Scientist: The target is a bacterial carboxymuconolactone decarboxylase-like domain-containing protein: MDERMKELFAIGASAAVNCHPCIEHHLAECDRLGIDRAQVKAAAEVGLMVNRGAAAKTRDKLDALLGKAESRTGGASSCGCSS

The starting antibody Fv, numbered sequentially along each chain, is: VH: EVQLQESGPSLVKPSQTLSLTCSVTGDSVSTRLWSWIRKFPGNKLEYMGYIYFHGDTVYHPSLKSRISITRDTSKNQYYLQLNSVTTEDTATYYCARGGFEYWGQGTSVTVSS VL: DIVLTQSPATLSVTPGDSVSLSCRASQSVYNNLHWYQQKSHESPRLLIKYTSELLSGIPSRFSGSGSGTDFTLSINSVETEDFGMYFCQQNGKEPETFGGGTKLEIK

Predicted complex (target, then binder):
Amino acid sequence: MDERMKELFAIGASAAVNCHPCIEHHLAECDRLGIDRAQVKAAAEVGLMVNRGAAAKTRDKLDALLGKAESRTGGASSCGCSS
Amino acid sequence: EVQLQESGPSLVKPSQTLSLTCSVTGDSVSTRLWSWIRKFPGNKLEYMGYIYFHGDTVYHPSLKSRISITRDTSKNQYYLQLNSVTTEDTATYYCARGGFEYWGQGTSVTVSS
Amino acid sequence: DIVLTQSPATLSVTPGDSVSLSCRASQSVYNNLHWYQQKSHESPRLLIKYTSELLSGIPSRFSGSGSGTDFTLSINSVETEDFGMYFCQQNGKEPETFGGGTKLEIK
């Protein structure tokens, strides 16, 4: 696989799993390989999209198991999820 | 349009420290990767090292003991320091972004008594 | 360090000739091999990246080929503005290295 392609996938994966050290490492490699920053941004946005979907599914799972609290504020805001 | 411009002395005495500045416009030195390259008499090119956006540096192994690359983000400049120079350090020095497409015009440095 | 060996050191040609410049790597760099042109008193100019990807604004008479350890820059029908130094460069393994260059000169 082309090294540029590998690094773009790695940026997307790193963003999807919230690995900040991974993001820094692979962004540095993208710069060394001369990858256009617009492409790096696009790859990161794909990873963030996957992350948002996973977070939403985690919330759905928790609501299903624990019951959905309509205006729960027990010292914190409601279910705290916003996109 | 990114522009890089080298500046510094054209003559340095042996055993002294060579200090060069790269002034950058059209981009920030706090982003991307910024490098120093030199061309010796006889047309040989050498990557000396680079500084990453997070401030870490990578140096050519043969230069590790005497090279330093730093930056000043408020001035949008980055710097080369090369300690203990000899006549073998006589070269044209270039700054570059990422090592590919954006090069400065180069500055000629002679190391001589 | 990966050593890039360019040959020939000097290539003397007449405008209109077609030429091939060689770059050999001491170990595989996959496709991470790039070609620069440098004319007198100018900075190096990137012609081809990643073996064969021609940069925008570079004439189509330039092409690159090869893989692994053996790479070629080809110039089909050399023009007078093409004379100068040609360097290969690898970024597959740190430290990044350059070849020793080929001088293309008028016969």

Colleague: All the structures and outcomes here are computed predictions, not laboratory measurements.

Scientist: What does heavy-chain Gly98Ala, in CDR-H3, do?

Colleague: It is predicted to be neutral, so the starting design remains the incumbent. Like the glycine, the alanine only grazes target Asp31 and Arg32. Heavy-chain Leu33 gains a contact with target Asp31, without evident benefit.

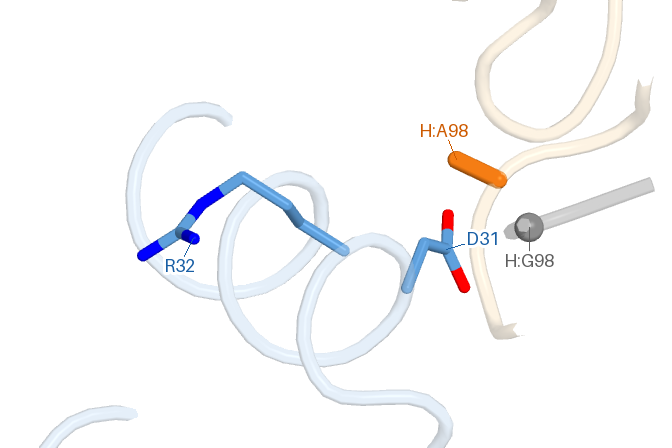
Heavy-chain Gly98Ala beside target Asp31 and Arg32, with the old side chain gray, the new one orange and target residues blue. In every panel, a dashed line is a polar contact in that particular model; the text follows the consensus of the predictions, so the two can differ.

Scientist: And light-chain Tyr30Ser, in CDR-L1?

Colleague: That is expected to make little difference, and it isn't kept. The tyrosine rests against target Met1, while the small serine finds no lasting partner, which suggests that this contact is dispensable.

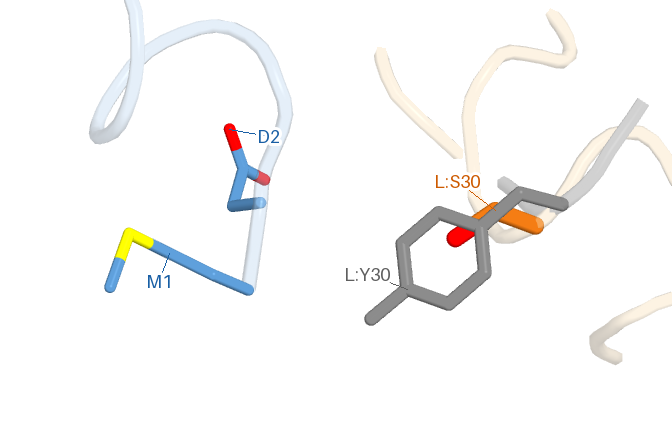
Light-chain Tyr30Ser with target Met1 and Asp2.

Scientist: What about light-chain Tyr50Trp, in CDR-L2?

Colleague: Predicted binding is about the same, so tyrosine stays. It lies against target Arg4 and hydrogen-bonds to the backbone of target Leu33. Tryptophan gives up that bond but touches both residues, so its broader ring may make up the loss.

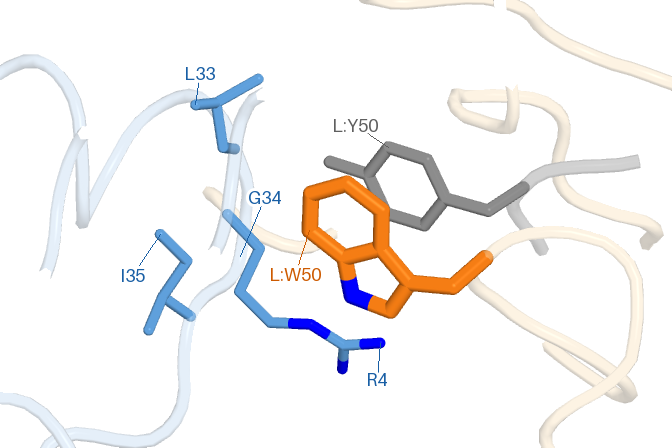
Light-chain Tyr50Trp among target Arg4, Leu33, Gly34 and Ile35.

Scientist: How does light-chain Gly92Leu, in CDR-L3, fare?

Colleague: It is predicted to strengthen binding, and this variant becomes the incumbent. Glycine has no consistent contact with the target, whereas leucine reaches target Glu3. Although glutamate is charged at its tip, its methylene groups offer a nonpolar surface, and covering them may explain the gain.

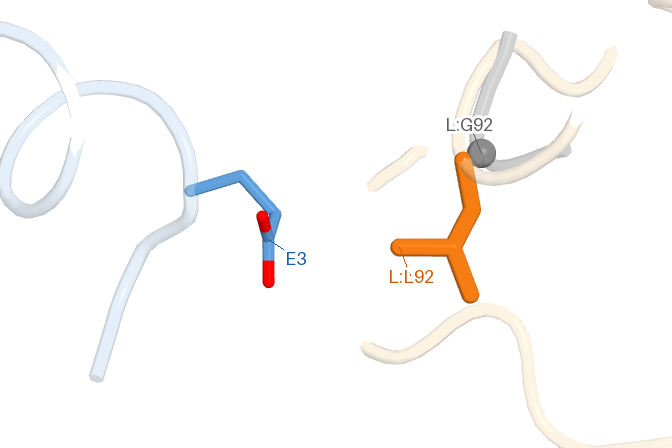
Light-chain Gly92Leu next to target Glu3.

Scientist: What happens with heavy-chain Leu33Phe, in CDR-H1?

Colleague: It is expected to hurt badly and is dropped. Leucine sits against target Arg32, but with phenylalanine the antibody cannot be placed reliably on the target. The larger, rigid ring may not fit the space that leucine fills.

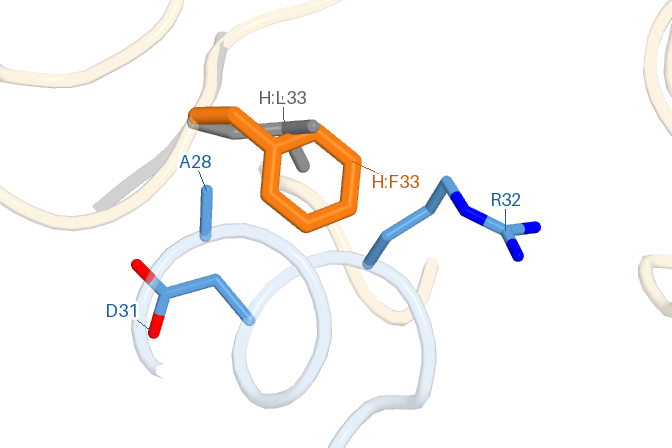
Heavy-chain Leu33Phe overlaid on the incumbent's pose, with target Ala28, Asp31 and Arg32.

Scientist: And light-chain Glu96Gly, in CDR-L3?

Colleague: The change is predicted to weaken binding, so glutamate stays. Its carboxylate forms a salt bridge with target Arg32, and glycine offers no contact in its place. Losing that charge pairing is the likely cost.

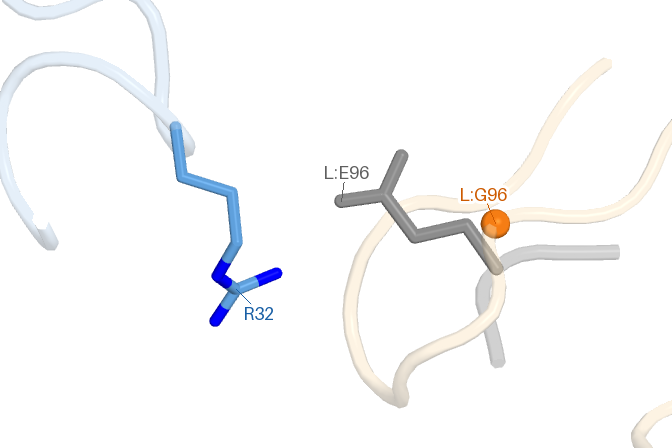
Light-chain Glu96Gly with target Arg32.

Scientist: In the same loop, what does light-chain Asn91Phe do?

Colleague: It is predicted to be strongly deleterious, and the incumbent stands. Asn91 hydrogen-bonds through its backbone to target Arg32, and the variant has no dependable binding arrangement. Phenylalanine has the same backbone atoms, so the effect may be indirect, perhaps through the shape of the loop.

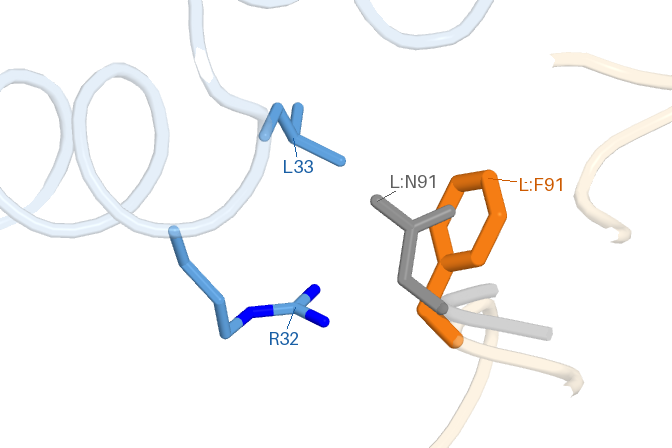
Light-chain Asn91Phe near target Arg32 and Leu33.

Scientist: How about heavy-chain Gly99Arg, in CDR-H3?

Colleague: Binding is predicted to weaken sharply, so glycine is retained. It brushes target Asp31, Arg32 and Gly34, while the arginine variant leaves the complex uncertain. A long, positive side chain may have too little room there, especially so near the target's own arginine.

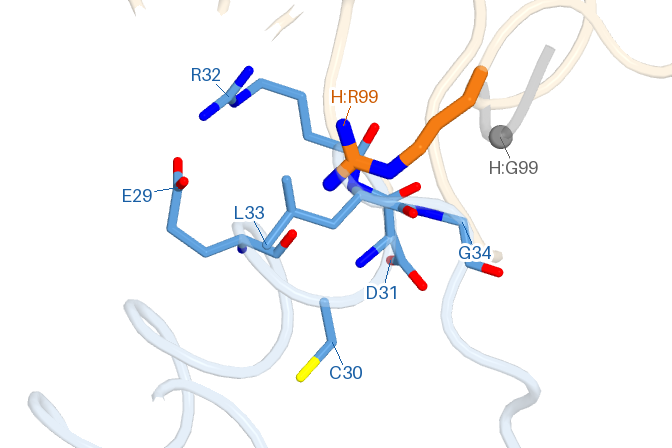
Heavy-chain Gly99Arg overlaid on the incumbent's pose, with target residues Glu29 through Gly34.

Scientist: What comes of heavy-chain Tyr52Thr, in CDR-H2?

Colleague: This one is expected to help, and it joins light-chain Leu92 in the incumbent. Both side chains touch target Ala28, so the new contacts lie elsewhere. Heavy-chain Thr31 gains a backbone hydrogen bond to target Arg37, and heavy-chain Leu33 now meets target Asp31 through both packing and a backbone hydrogen bond. Removing the bulky ring plausibly lets CDR-H1 settle closer.

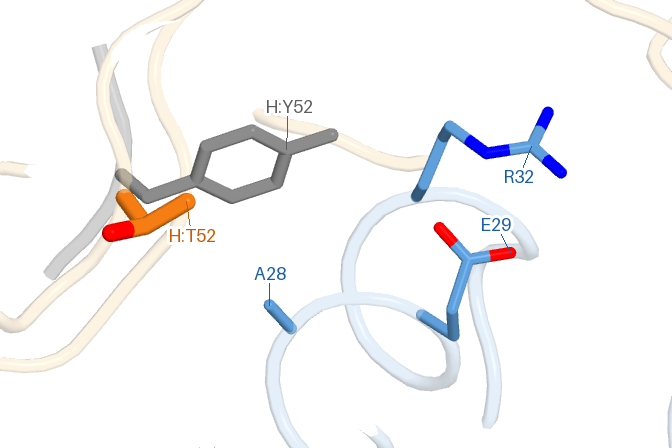
Heavy-chain Tyr52Thr with target Ala28, Glu29 and Arg32.

Scientist: And heavy-chain Tyr50Trp, also in CDR-H2?

Colleague: It is predicted to be deleterious and isn't carried forward. Either ring lies against target Arg32, so the contacts don't explain the preference for tyrosine.

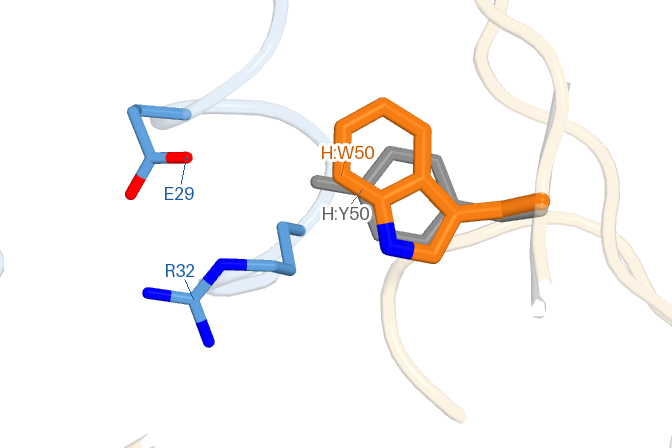
Heavy-chain Tyr50Trp beside target Glu29 and Arg32.

Scientist: What about the pair heavy-chain Gly98His/light-chain Asn91Phe?

Colleague: Together they are expected to hurt greatly, and neither is kept. In the incumbent, Gly98 skims target Asp31 and the Asn91 backbone bonds to target Arg32; the variant has no trustworthy placement. Asn91Phe already does comparable damage alone in an earlier design, so this says little about the histidine.

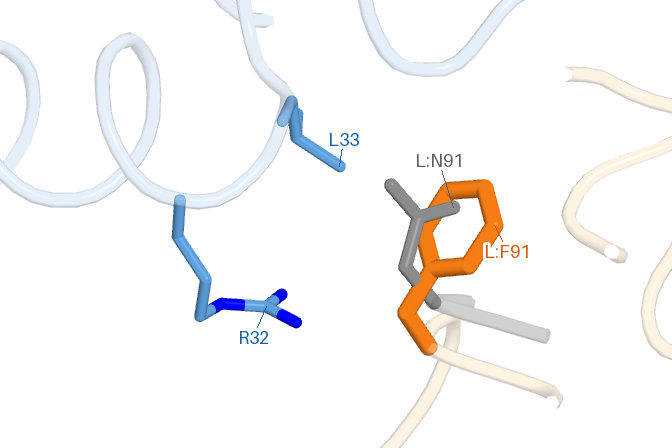
Light-chain Asn91Phe from the paired variant, with target Arg32 and Leu33.

Scientist: What does a smaller side chain do there, as in light-chain Asn91Ala?

Colleague: That too is predicted to weaken binding severely, so asparagine stays. The arrangement that includes its backbone bond to target Arg32 is no longer predicted with confidence. Excess bulk cannot explain both alanine and phenylalanine, which suggests that the asparagine side chain has a role of its own.

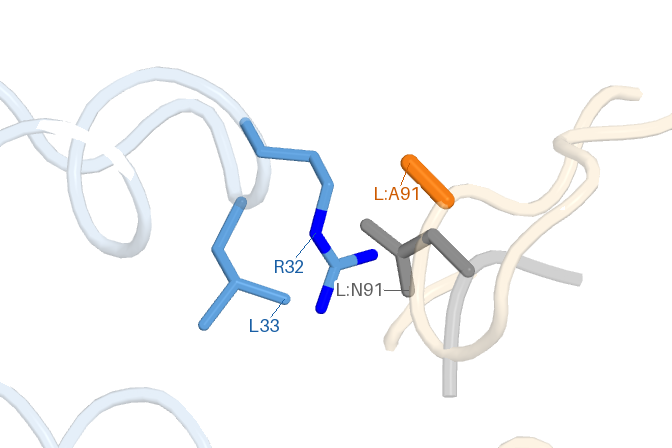
Light-chain Asn91Ala near target Arg32 and Leu33.

Scientist: How does light-chain Tyr30Asp/Glu96Pro come out?

Colleague: The pair is predicted to be highly deleterious and is set aside. Tyr30 has no stable target contact in this incumbent, and aspartate there puts a negative charge near target Glu3. Proline loses the packing and salt bridge of Glu96 with target Arg32. Light-chain Asn91 gains hydrogen bonds to that arginine, but heavy-chain Thr52 loses touch with target Ala28. Repulsion and the missing bridge may both contribute, though their shares can't be separated.

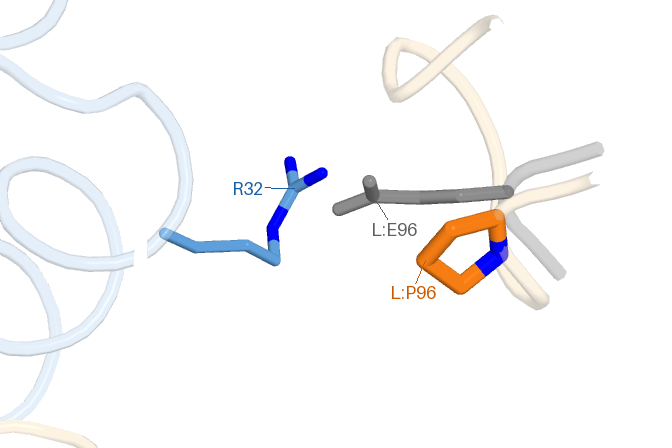
Light-chain Glu96Pro with target Arg32.

Scientist: And light-chain Asn31Gln/Leu92Tyr, in CDR-L1 and CDR-L3?

Colleague: These are expected to hurt, so the incumbent holds. Asn31 hydrogen-bonds to target Asp2, but glutamine, the same amide on a longer arm, makes no lasting contact. Tyrosine at 92 still meets target Glu3, as leucine does. The lost bond is a plausible cause, but neither change appears alone.

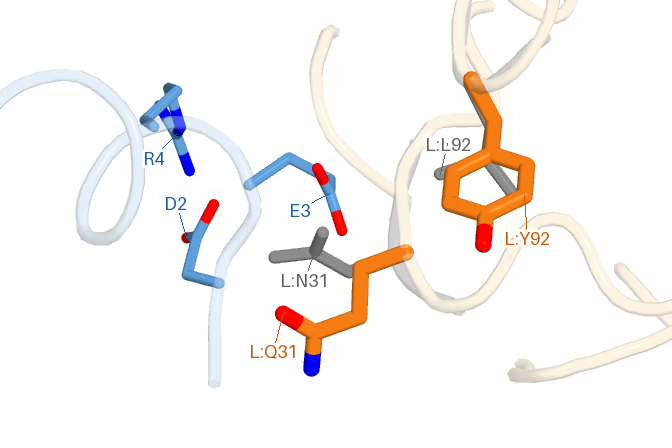
Light-chain Asn31Gln/Leu92Tyr with target Asp2, Glu3 and Arg4.

Scientist: What of light-chain Glu53Tyr/Glu96Trp, in the framework and CDR-L3?

Colleague: The variant is predicted to weaken binding greatly and is discarded. Glu53 forms a salt bridge with target Arg4, and Glu96 with target Arg32. With aromatic rings in their place, no convincing complex emerges. Rings can stack on arginine, but here they seem a poor substitute for the pair of negative charges.

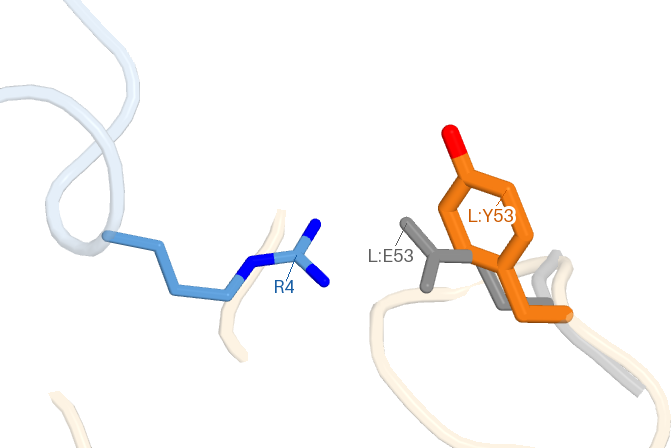
Light-chain Glu53Tyr overlaid on the incumbent's pose, with target Arg4.

Scientist: Back in CDR-H1, what does heavy-chain Thr31Val/Arg32Glu do?

Colleague: It is expected to hurt a great deal, and both original residues stay. The Thr31 backbone bonds to target Arg37, and heavy-chain Arg32 lies against that same residue despite their like charges. Glutamate might look like the natural partner, yet the variant's position on the target becomes uncertain. The contacts don't say why, or which change is responsible.

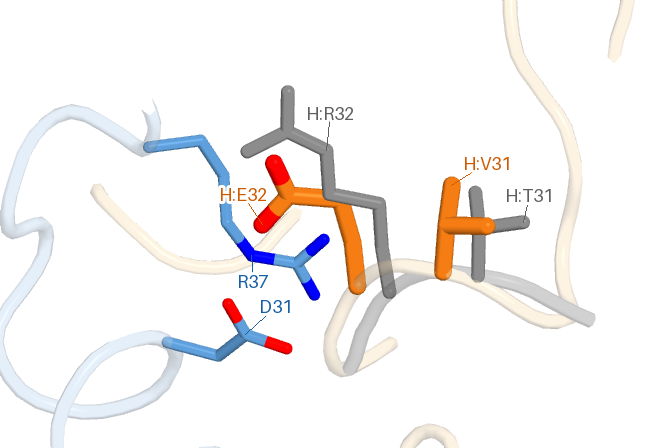
Heavy-chain Thr31Val/Arg32Glu overlaid on the incumbent's pose, with target Asp31 and Arg37.

Scientist: What about light-chain Asn91Asp?

Colleague: It is predicted to be strongly deleterious, leaving the incumbent in place. Aspartate is nearly the same shape as asparagine, yet the complex, with its backbone bond to target Arg32, is again poorly defined. Since larger, smaller and charged replacements all fare badly, I infer that the neutral amide helps hold this loop in position.

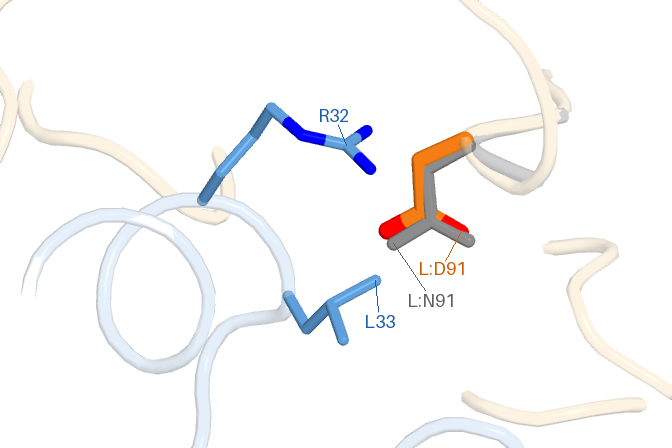
Light-chain Asn91Asp overlaid on the incumbent's pose, with target Arg32 and Leu33.

Scientist: And heavy-chain Phe53Pro/light-chain Glu94Ile, in CDR-H2 and CDR-L3?

Colleague: The combination is predicted to be beneficial and becomes the incumbent. Proline keeps the phenylalanine's contacts with target Leu27 and Ala28 but not Glu24. Isoleucine gives up a salt bridge with target Arg32 while still lying against it, and it removes a negative charge close to target Glu29. Less repulsion or a stiffer CDR-H2 could account for the gain, but neither change can be credited alone.

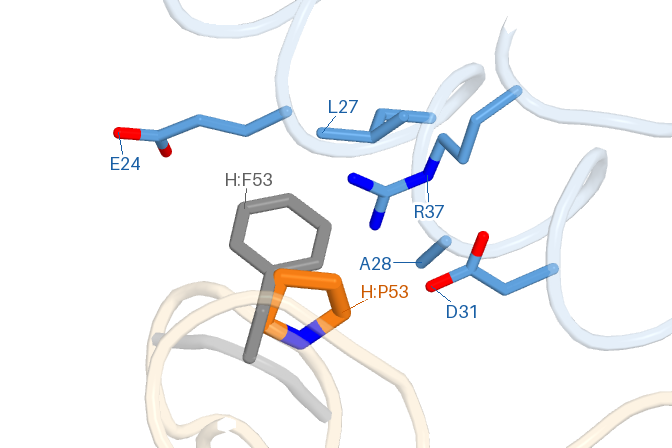
Heavy-chain Phe53Pro with target Glu24, Leu27, Ala28, Asp31 and Arg37.

Scientist: Which design is best overall?

Colleague: The one carrying heavy-chain Tyr52Thr/Phe53Pro and light-chain Gly92Leu/Glu94Ile. It is predicted to bind far better than the start, with a confidently modelled interface. Its sequence is: VH: EVQLQESGPSLVKPSQTLSLTCSVTGDSVSTRLWSWIRKFPGNKLEYMGYITPHGDTVYHPSLKSRISITRDTSKNQYYLQLNSVTTEDTATYYCARGGFEYWGQGTSVTVSS VL: DIVLTQSPATLSVTPGDSVSLSCRASQSVYNNLHWYQQKSHESPRLLIKYTSELLSGIPSRFSGSGSGTDFTLSINSVETEDFGMYFCQQNLKIPETFGGGTKLEIK

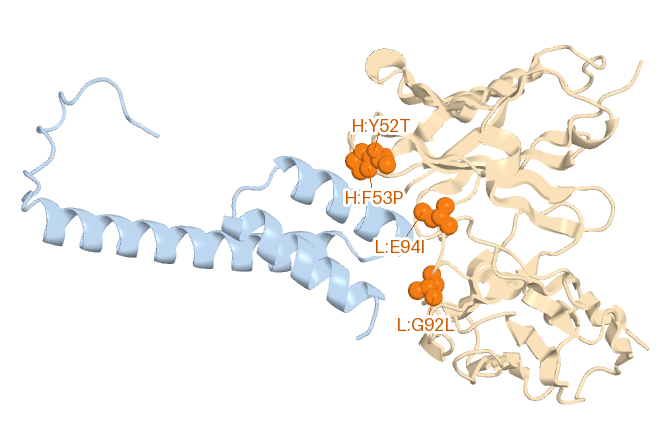
The whole final complex, with the target pale blue, the binder pale orange and side chains that differ from the start as orange spheres.

Scientist: So what does this target want from a binder?

Colleague: The predictions favor surrounding Arg32 on the target's helix. Light-chain Glu96 supplies the opposite charge, and heavy-chain Leu33, heavy-chain Tyr50 and light-chain Ile94 provide aliphatic and aromatic packing. Light-chain Asn91 bonds to it through the backbone and tolerates none of the replacements tried.

Near the target's N-terminus, the favored light chain offers the short amide of Asn31 to Asp2, nonpolar Leu92 to Glu3, and acidic Glu53 plus an aromatic ring at 50 to Arg4. On the heavy chain, compact Thr52 and Pro53 cover the patch around target Ala28, while backbone hydrogen bonds link Thr31 to target Arg37, and Leu33 and Gly99 to target Asp31.

The predictions argue against extra bulk at heavy-chain 33, 50 and 99, and against removing the acid at light-chain 96. They also caution against judging charges one pair at a time: the best design keeps heavy-chain Arg32 beside target Arg37, and does without a salt bridge whose glutamate sits close to an acid on the target.